# Engineering a nanobody against an acyl carrier protein

Target, an acyl carrier protein from Opitutae: MTIEQFVSVFAGALDGVKPGELCADTAFKKLPTWDSLAILTVTDAIEVEFSVLLTKTDFAAAETIQDLYEVVKTKKG

Starting nanobody (VHH): DVQLQESGGGLVQAGGSLRLSCAASGSIDSILKVGWWRQAPGKEREFVARILVGKPPRLADSVKGRFTISIDSAENTLALQMNRLKPEDTAVYYCFALDDRPYWGQGTQVTVSS

Here is the predicted structure of the unmutated complex.
Amino acid sequence: MTIEQFVSVFAGALDGVKPGELCADTAFKKLPTWDSLAILTVTDAIEVEFSVLLTKTDFAAAETIQDLYEVVKTKKG
Amino acid sequence: DVQLQESGGGLVQAGGSLRLSCAASGSIDSILKVGWWRQAPGKEREFVARILVGKPPRLADSVKGRFTISIDSAENTLALQMNRLKPEDTAVYYCFALDDRPYWGQGTQVTVSS
């Protein structure tokens, strides 16, 4: 998977986010829409699209979408 | 802690059907997400289907239209109905629950012969 695909899946899981509005450097925790529902929907989208399970610890350690992408790449092997 | 136990696996000819069941120790209706993953020999474990509280079920593209996921509240089980099975569906199938953390069953073998 590419970083572009990952950003697209991430953004698609969030309500009120338009295509292209986010990039790899986005500090997603600072988004006004970032809450417990956003964590659930992003986690679910990554599971469905990439067959990777993310934990609360994974989200806590990541600041940008790029950070989360690296976690997902590591878990895929 | 959530305990999960799969059943219903076996050997079936291509084109056939199987129904997998997963018994849960707690109320399955209260678990945030329940689902099925599978692992074929030599491959990574892959997503098959899930039910997320308050949302329609989702299935992987490779099984969409052939598999159905459901909860039987009376039996407190998660089910995977697998129709029109193909040899490429051969795998160990794992029940999955996400509550405070992910929980996995021990797996049930499904083998589809040509």

## The site

The nanobody faces a target helix bearing the nonpolar Leu40 and Val48 and the acidic Asp44 and Glu47, followed by a loop containing Ser51 and Leu53. The binder's Lys33 forms salt bridges with both acids, while its framework residues Trp37, Phe47 and Trp104 cover the end of the helix and the loop.

All structures and changes in binding described here come from computation, not experiment. Each round mutates the parent sequence, the best design so far. Numbering runs sequentially along each chain instead of following an antibody scheme, and residues belong to the binder unless assigned to the target.

## The three binding loops

Round 1 makes the CDR3 mutation Asp99→Ser, and predicted affinity goes down. Asp99 has no stable contact with the target, and the variant cannot be placed reliably, so the contacts do not explain the loss. The parent sequence stays.

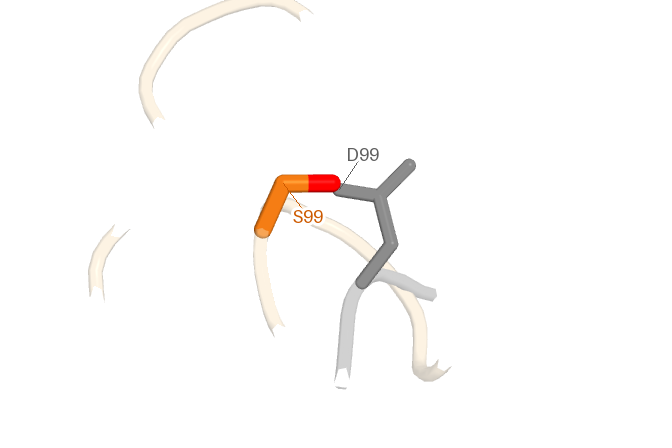
Asp99→Ser, with the old side chain gray and the new one orange; target residues, blue in close-ups, are too distant to appear here. Here and below, any dashes link polar atoms that lie close in one sampled model; the text follows the consensus of the predictions, so the two can differ.

Round 2 tries Leu32→Asn in CDR1, which pushes predicted binding downward. Leucine rests against target Leu40, whereas the asparagine variant has no dependable binding geometry. A polar amide may suit this nonpolar setting poorly, or it may disturb the loop itself. Leu32 is retained.

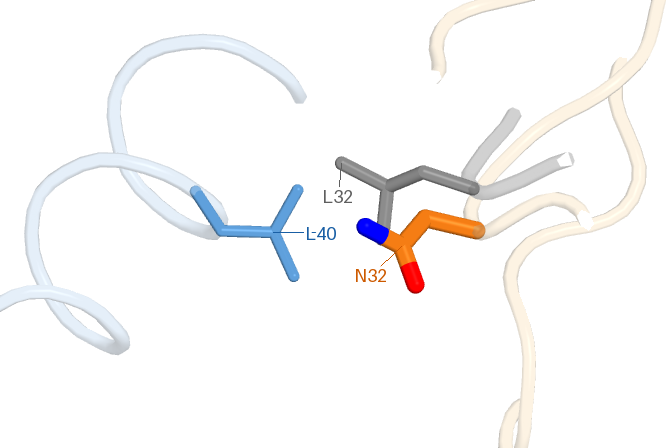
Leu32→Asn beside target Leu40.

In round 3, Leu52→Tyr in CDR2 is worth a look, because it severely impairs predicted binding. Leu52 lies against target Leu40 and Asp44, and with tyrosine the complex becomes uncertain. A long, rigid ring may fit less well against the helix than leucine does. The mutation is discarded.

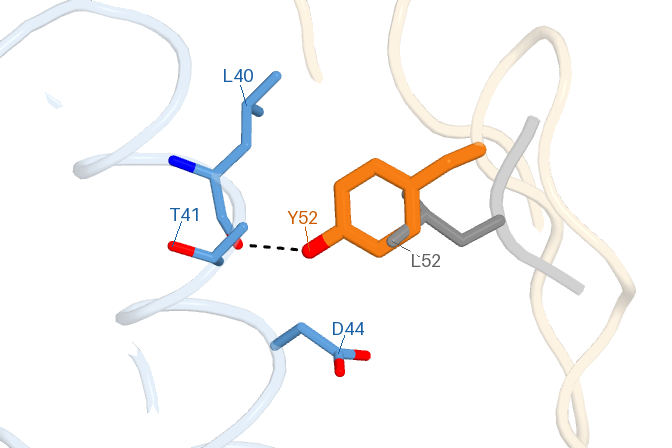
Leu52→Tyr with target Leu40, Thr41 and Asp44.

Round 4 combines Leu32→Phe, Arg50→Ile, Leu52→Phe and Arg58→Asn, and predicted affinity falls steeply. In the parent sequence, both leucines touch target Leu40, while Arg50 and Arg58 form salt bridges with target Asp44 and Glu49, respectively. Removing two positive charges beside an acidic surface is plausibly costly, as is enlarging both leucines. The variant has no reliable placement, however, and no single mutation can be blamed. None is kept.

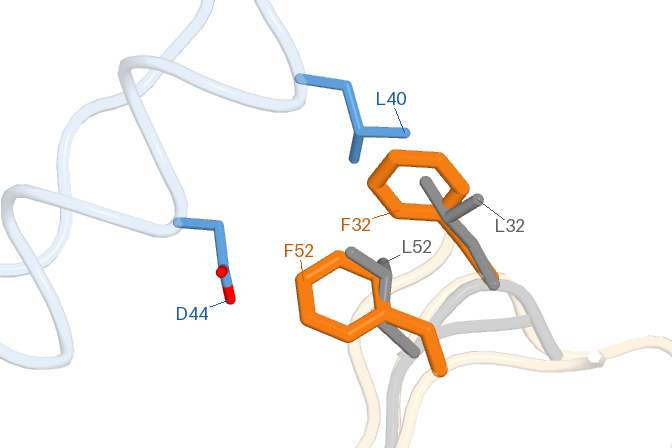
Leu52→Phe and Leu32→Phe, overlaid on the parent's pose, with target Leu40 and Asp44.

Round 5 pairs Asp29→Phe with Ile31→Leu in CDR1, pushing predicted binding sharply upward. Neither position holds a steady contact with the target before or after. Elsewhere, Phe47 gains packing against target Glu47, and Leu32 loses its contact with target Leu40, which is evidently dispensable.

The pair may act indirectly by reshaping the loop, but the contacts neither establish this nor separate the two mutations. Both enter the parent sequence.

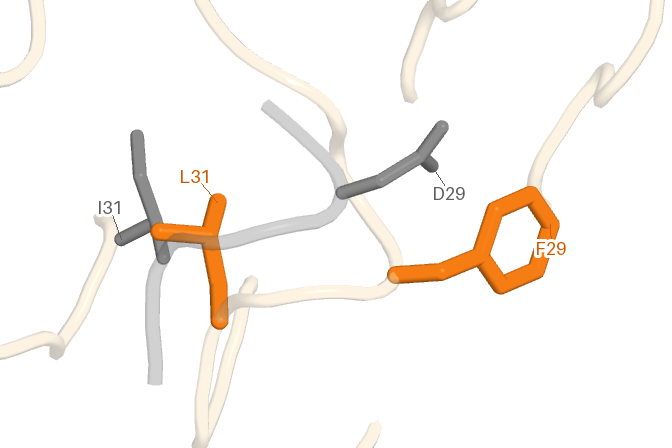
Asp29→Phe and Ile31→Leu, with no target residue near enough to draw.

## Around target Asp44 and Glu47

In round 6, the set Arg50→Asn, Leu98→Phe, Asp99→Ser and Pro102→Gln deserves attention, because it improves predicted binding. Arg50 forms a salt bridge with target Asp44 alone, whereas the shorter, neutral Asn50 hydrogen-bonds to both target Asp44 and Glu47. An amide nitrogen carries two hydrogens, making it a suitable partner for two carboxylates. Nearby, Trp37 gains a hydrogen bond to target Glu47, and Arg58 moves its salt bridge from target Glu49 to target Asp44.

In CDR3, Phe98 packs against target Leu40, which Leu98 only grazes, and Gln102 reaches target Leu53, where proline has no lasting contact. Position 99 still makes no steady contact. All four mutations are carried forward, although Asp99→Ser alone is unfavorable in round 1. A successful group does not show that each member helps.

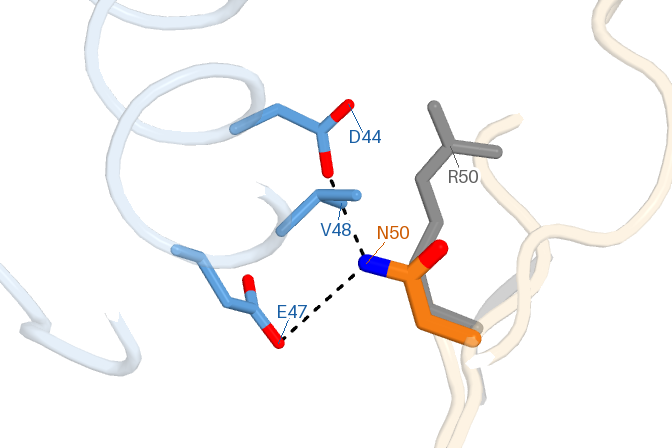
Arg50→Asn with target Asp44, Glu47 and Val48.

Round 7 introduces Asn50→Glu, and predicted affinity drops a long way. No trustworthy complex emerges, but the chemistry suggests a cause. The mutation replaces a hydrogen-bond donor with a negative charge beside target Asp44 and Glu47, which would be expected to repel it. Asn50 stays.

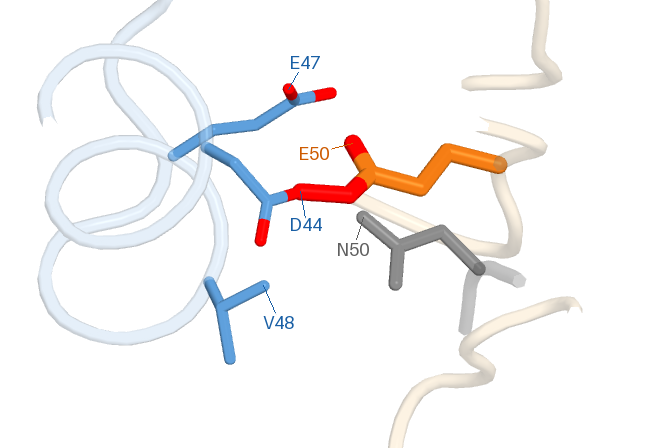
Asn50→Glu with target Asp44, Glu47 and Val48.

Round 8 applies Asn50→Gly and Phe98→Lys, which push predicted binding far downward. Glycine has no side chain with which to bond the two acids, and Lys98 merely brushes target Thr43 and Leu54 instead of covering target Leu40.

The neighbors also rearrange. Lys33 trades its packing on target Glu47 for packing on target Leu40 and Asp44 and a hydrogen bond to target Thr43. Trp37 loses its hydrogen bond to target Glu47 and its contact with target Val52. The new interactions apparently fail to repay the losses, and the pair is dropped.

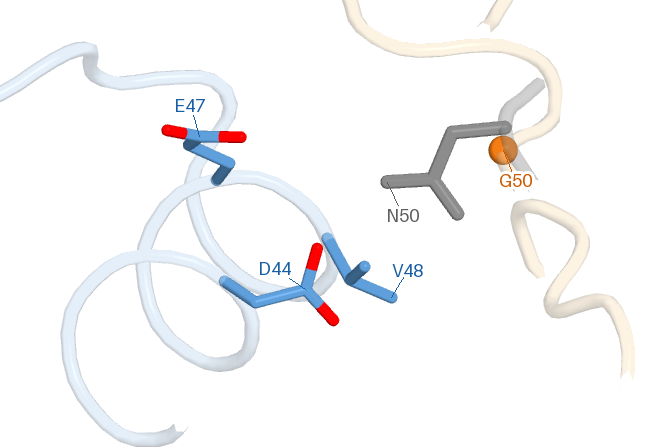
Asn50→Gly with target Asp44, Glu47 and Val48.

In round 9, Arg58→Lys in CDR2 is worth examining, because it improves predicted binding. Both residues form a salt bridge with target Asp44 and lie against target Val48, so the contacts leave the gain unexplained. Lysine's smaller charged group may simply fit more comfortably. Lys58 joins the parent sequence.

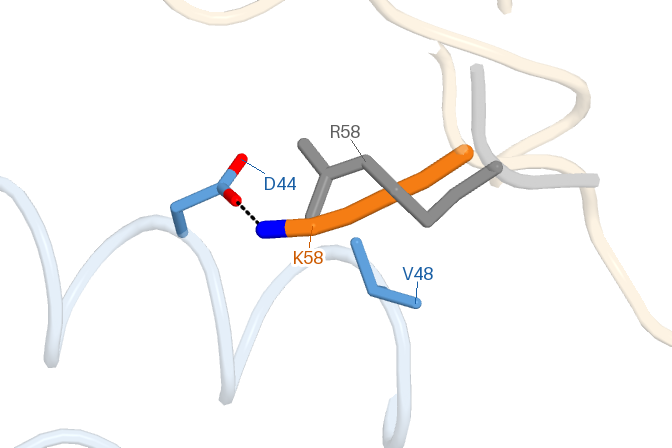
Arg58→Lys with target Asp44 and Val48.

## CDR2 and CDR3 along the helix and loop

Round 10 combines Asn50→Ser with Leu52→Phe, and predicted affinity is much lower. The variant's position on the target is unresolved. Serine can donate a hydrogen bond but may be too short to link target Asp44 and Glu47, while phenylalanine puts a ring where leucine meets target Leu40 and Asp44. Either could account for the loss, and neither is adopted.

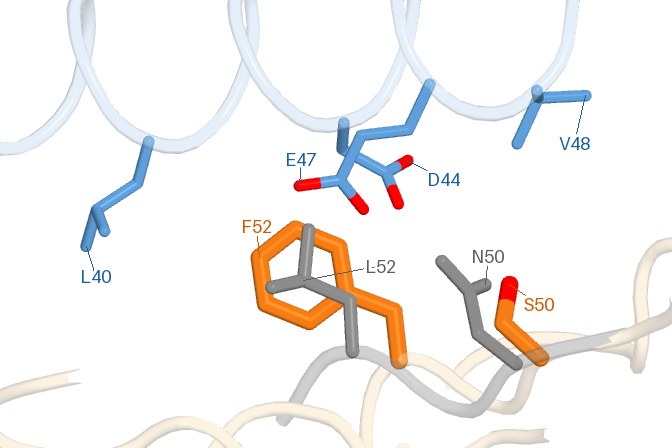
Leu52→Phe and Asn50→Ser with target Leu40, Asp44, Glu47 and Val48.

Round 11 tries Leu52→Val with Phe96→Tyr, driving predicted binding sharply downward. The shorter valine keeps the contact with target Asp44 but no longer reaches target Leu40. In CDR3, Tyr96 gives up phenylalanine's packing on target Leu53 and only skims target Glu47, against which Lys33 also stops packing. Losing nonpolar contacts at both ends of the site is a likely cause. The parent sequence is unchanged.

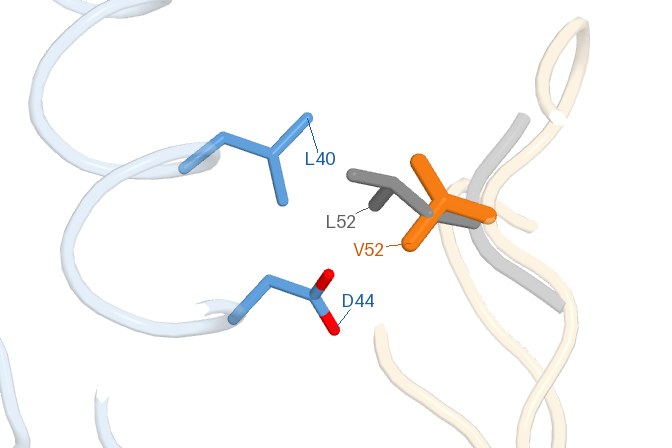
Leu52→Val with target Leu40 and Asp44.

In round 12, Asn50→Tyr with Lys58→Arg merits a look, because it greatly weakens predicted binding. Both parent residues engage target Asp44, and the variant yields no convincing arrangement. Restoring arginine undoes the gain of round 9, and a bulky tyrosine may also crowd the space where Asn50 bonds the two acids. Both mutations are set aside.

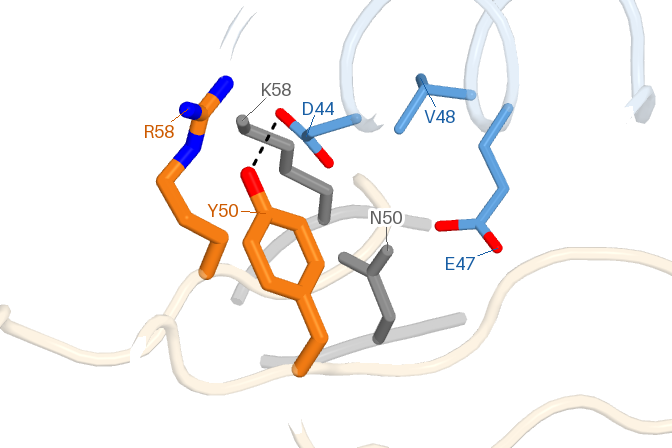
Asn50→Tyr and Lys58→Arg with target Asp44, Glu47 and Val48.

Round 13 makes Leu52→Tyr and Phe96→Tyr, and predicted affinity falls heavily. Tyr52 touches target Asp44 but loses target Leu40. Tyr96 leaves target Leu53 to pack against and hydrogen-bond with target Glu47, while that glutamate loses its packing with Lys33 and its hydrogen bond from Asn50. The added hydroxyl may be competing for an acid that already has good partners, so a new hydrogen bond need not be a net gain. The pair is rejected.

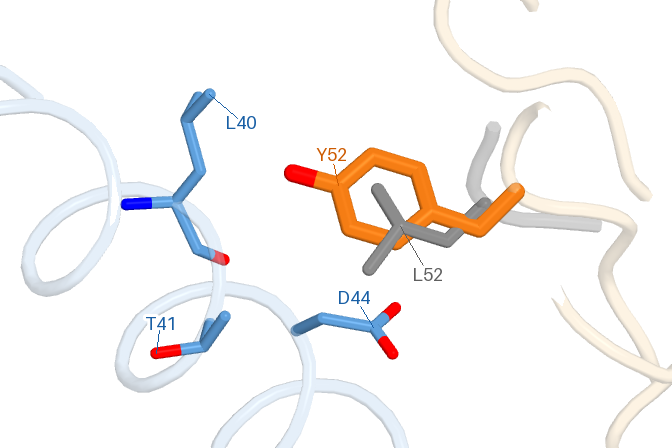
Leu52→Tyr with target Leu40, Thr41 and Asp44.

Round 14 alters CDR3 with Phe98→Trp and Gln102→Gly, sending predicted binding steeply downward. Although larger than phenylalanine, tryptophan makes only glancing contact with target Leu40 and Leu54. Glycine loses glutamine's contact with target Leu53 and may loosen the loop, and Lys33 no longer packs against target Glu47. Shape appears to matter more than size here, though the two effects cannot be separated. Phe98 and Gln102 remain.

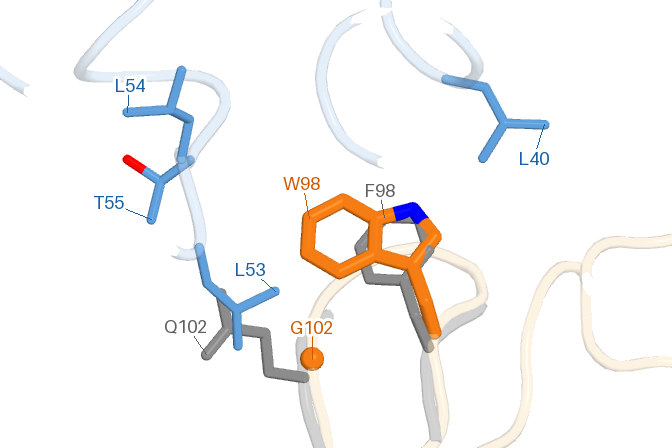
Phe98→Trp and Gln102→Gly with target Leu40, Leu53, Leu54 and Thr55.

In round 15, Leu52→Trp with Lys58→Tyr is worth studying, because it strongly impairs predicted binding. Trp52 keeps the contacts with target Leu40 and Asp44 and even adds a hydrogen bond to the latter. Tyr58 still lies on target Val48 but cannot form lysine's salt bridge with target Asp44. Lys33 again loses its packing on target Glu47. A neutral hydrogen bond may be a poor substitute for the charge pair, and tryptophan's bulk may carry its own cost. Neither mutation is kept.

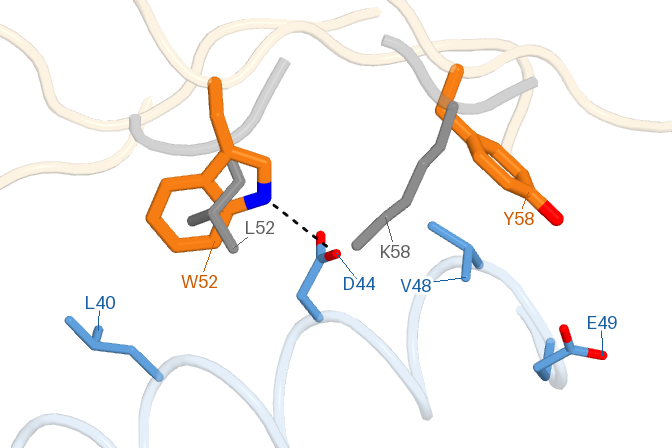
Leu52→Trp and Lys58→Tyr with target Leu40, Asp44, Val48 and Glu49.

## The polar center and its nonpolar flanks

Round 16 tests the reversion Asn50→Arg, and predicted affinity goes down. Arginine packs against target Asp44 and restores the salt bridge, but does not replace asparagine's bond to target Glu47. That glutamate also loses its hydrogen bond from Trp37 and its packing with Lys33, and Trp37 parts from target Val52.

This variant isolates one mutation from round 6 and shows that asparagine is preferred in the present background, probably because it supports the network around both acids. Asn50 is retained.

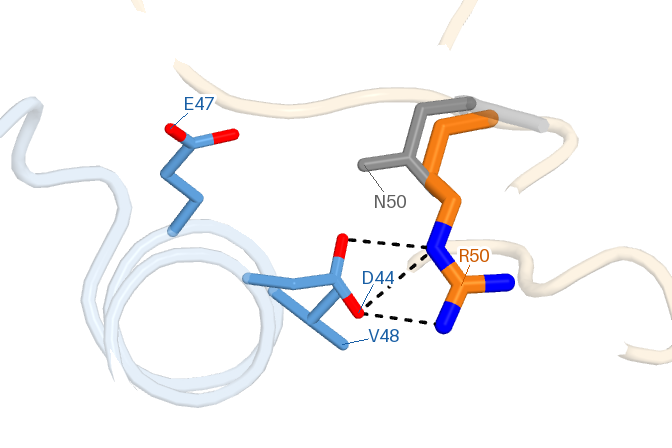
Asn50→Arg with target Asp44, Glu47 and Val48.

Round 17 pairs Lys33→His with Leu52→Asn, pushing predicted binding far downward. The variant settles into no clear orientation. Histidine is shorter than lysine and mostly uncharged at neutral pH, so it is unlikely to preserve the salt bridges with target Asp44 and Glu47. Asparagine, meanwhile, offers a polar group where leucine meets target Leu40. Both may contribute, and the parent sequence stands.

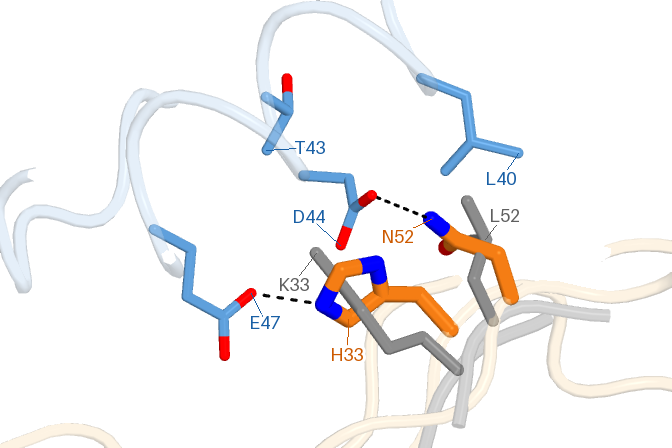
Lys33→His and Leu52→Asn with target Leu40, Thr43, Asp44 and Glu47.

In round 18, the set Leu52→Ile, Phe96→Trp, Phe98→Glu and Gln102→Asp deserves a look, because it severely reduces predicted binding. In the parent sequence, positions 52 and 98 cover target Leu40, and positions 96 and 102 cover target Leu53. Each target leucine would thus receive one reshaped partner and one acidic partner, on a surface already rich in negative charge. This is a plausible explanation, although the variant gives no secure structure against which to check it. The set is discarded.

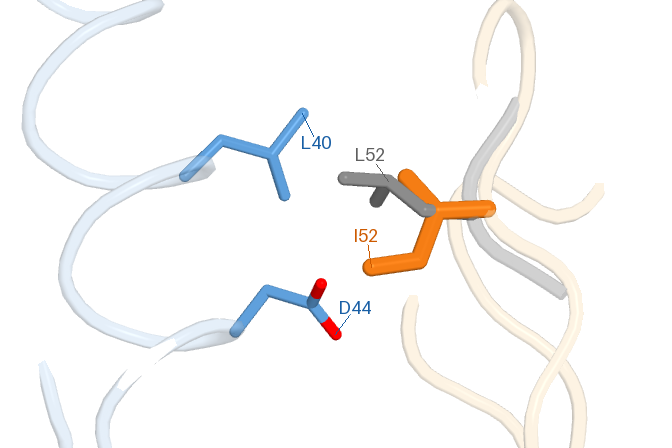
Leu52→Ile, overlaid on the parent's pose, with target Leu40 and Asp44.

Round 19 combines Lys33→Asn with Gln102→Asn, and predicted affinity drops sharply. The first mutation removes the charge that pairs with target Asp44 and Glu47, and the second shortens a side chain resting on target Leu53. Lost salt bridges are a reasonable suspect, but the complex is poorly defined and Lys33 is never mutated alone. Neither mutation is carried forward.

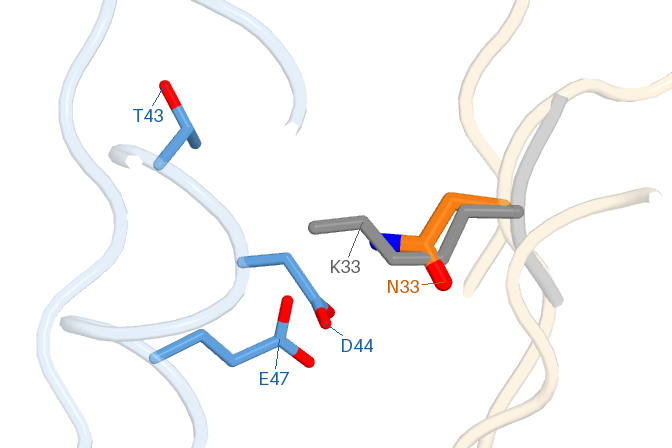
Lys33→Asn with target Thr43, Asp44 and Glu47.

## The whole interface

The best design overall is the parent sequence established in round 9: DVQLQESGGGLVQAGGSLRLSCAASGSIFSLLKVGWWRQAPGKEREFVANILVGKPPKLADSVKGRFTISIDSAENTLALQMNRLKPEDTAVYYCFAFSDRQYWGQGTQVTVSS

It carries Asp29→Phe, Ile31→Leu, Arg50→Asn, Arg58→Lys, Leu98→Phe, Asp99→Ser and Pro102→Gln. Its interface is modelled with confidence, and its predicted binding is far better than that of the starting nanobody.

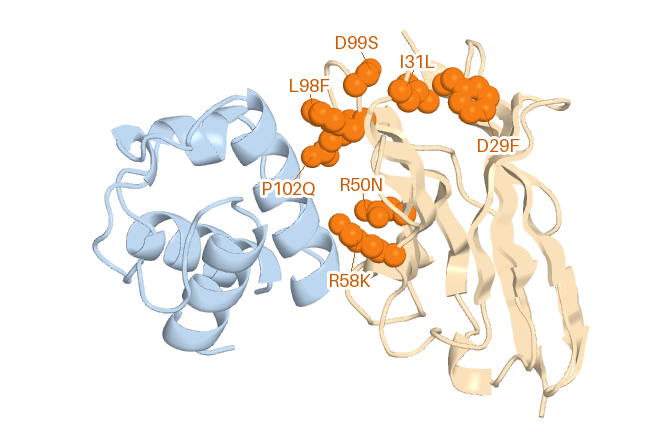
The whole final complex, with the target pale blue, the binder pale orange and the side chains that differ from the start as orange spheres.

At the center of the site, the predictions favor a mixture of positive charges and neutral hydrogen-bond donors around target Asp44 and Glu47. Lys33 pairs with both acids, Lys58 pairs with the aspartate, Trp37 bonds to the glutamate, and Asn50 links the two. Single mutations support asparagine over arginine or glutamate at position 50, and lysine over arginine at position 58.

On the flanks, they favor closely fitted, mostly nonpolar packing. Leu52 and Phe98 cover target Leu40, while Phe96, Gln102, Trp37 and Trp104 gather around target Leu53. Phe47 lies across target Glu47, Val48 and Ser51, with a backbone hydrogen bond to the serine, although these framework aromatics are never varied. Phe29 and Leu31 are favored as a pair despite making no steady contact with the target.

The predictions argue most directly against an acid at position 50 and tyrosine at position 52. Combined mutations suggest also avoiding other replacements for Leu52, loss of positive charge at 33 or 58, larger rings at 96 or 98, charged residues at 98, and shorter side chains at 102. The favored binder satisfies both target acids while keeping both target leucines covered.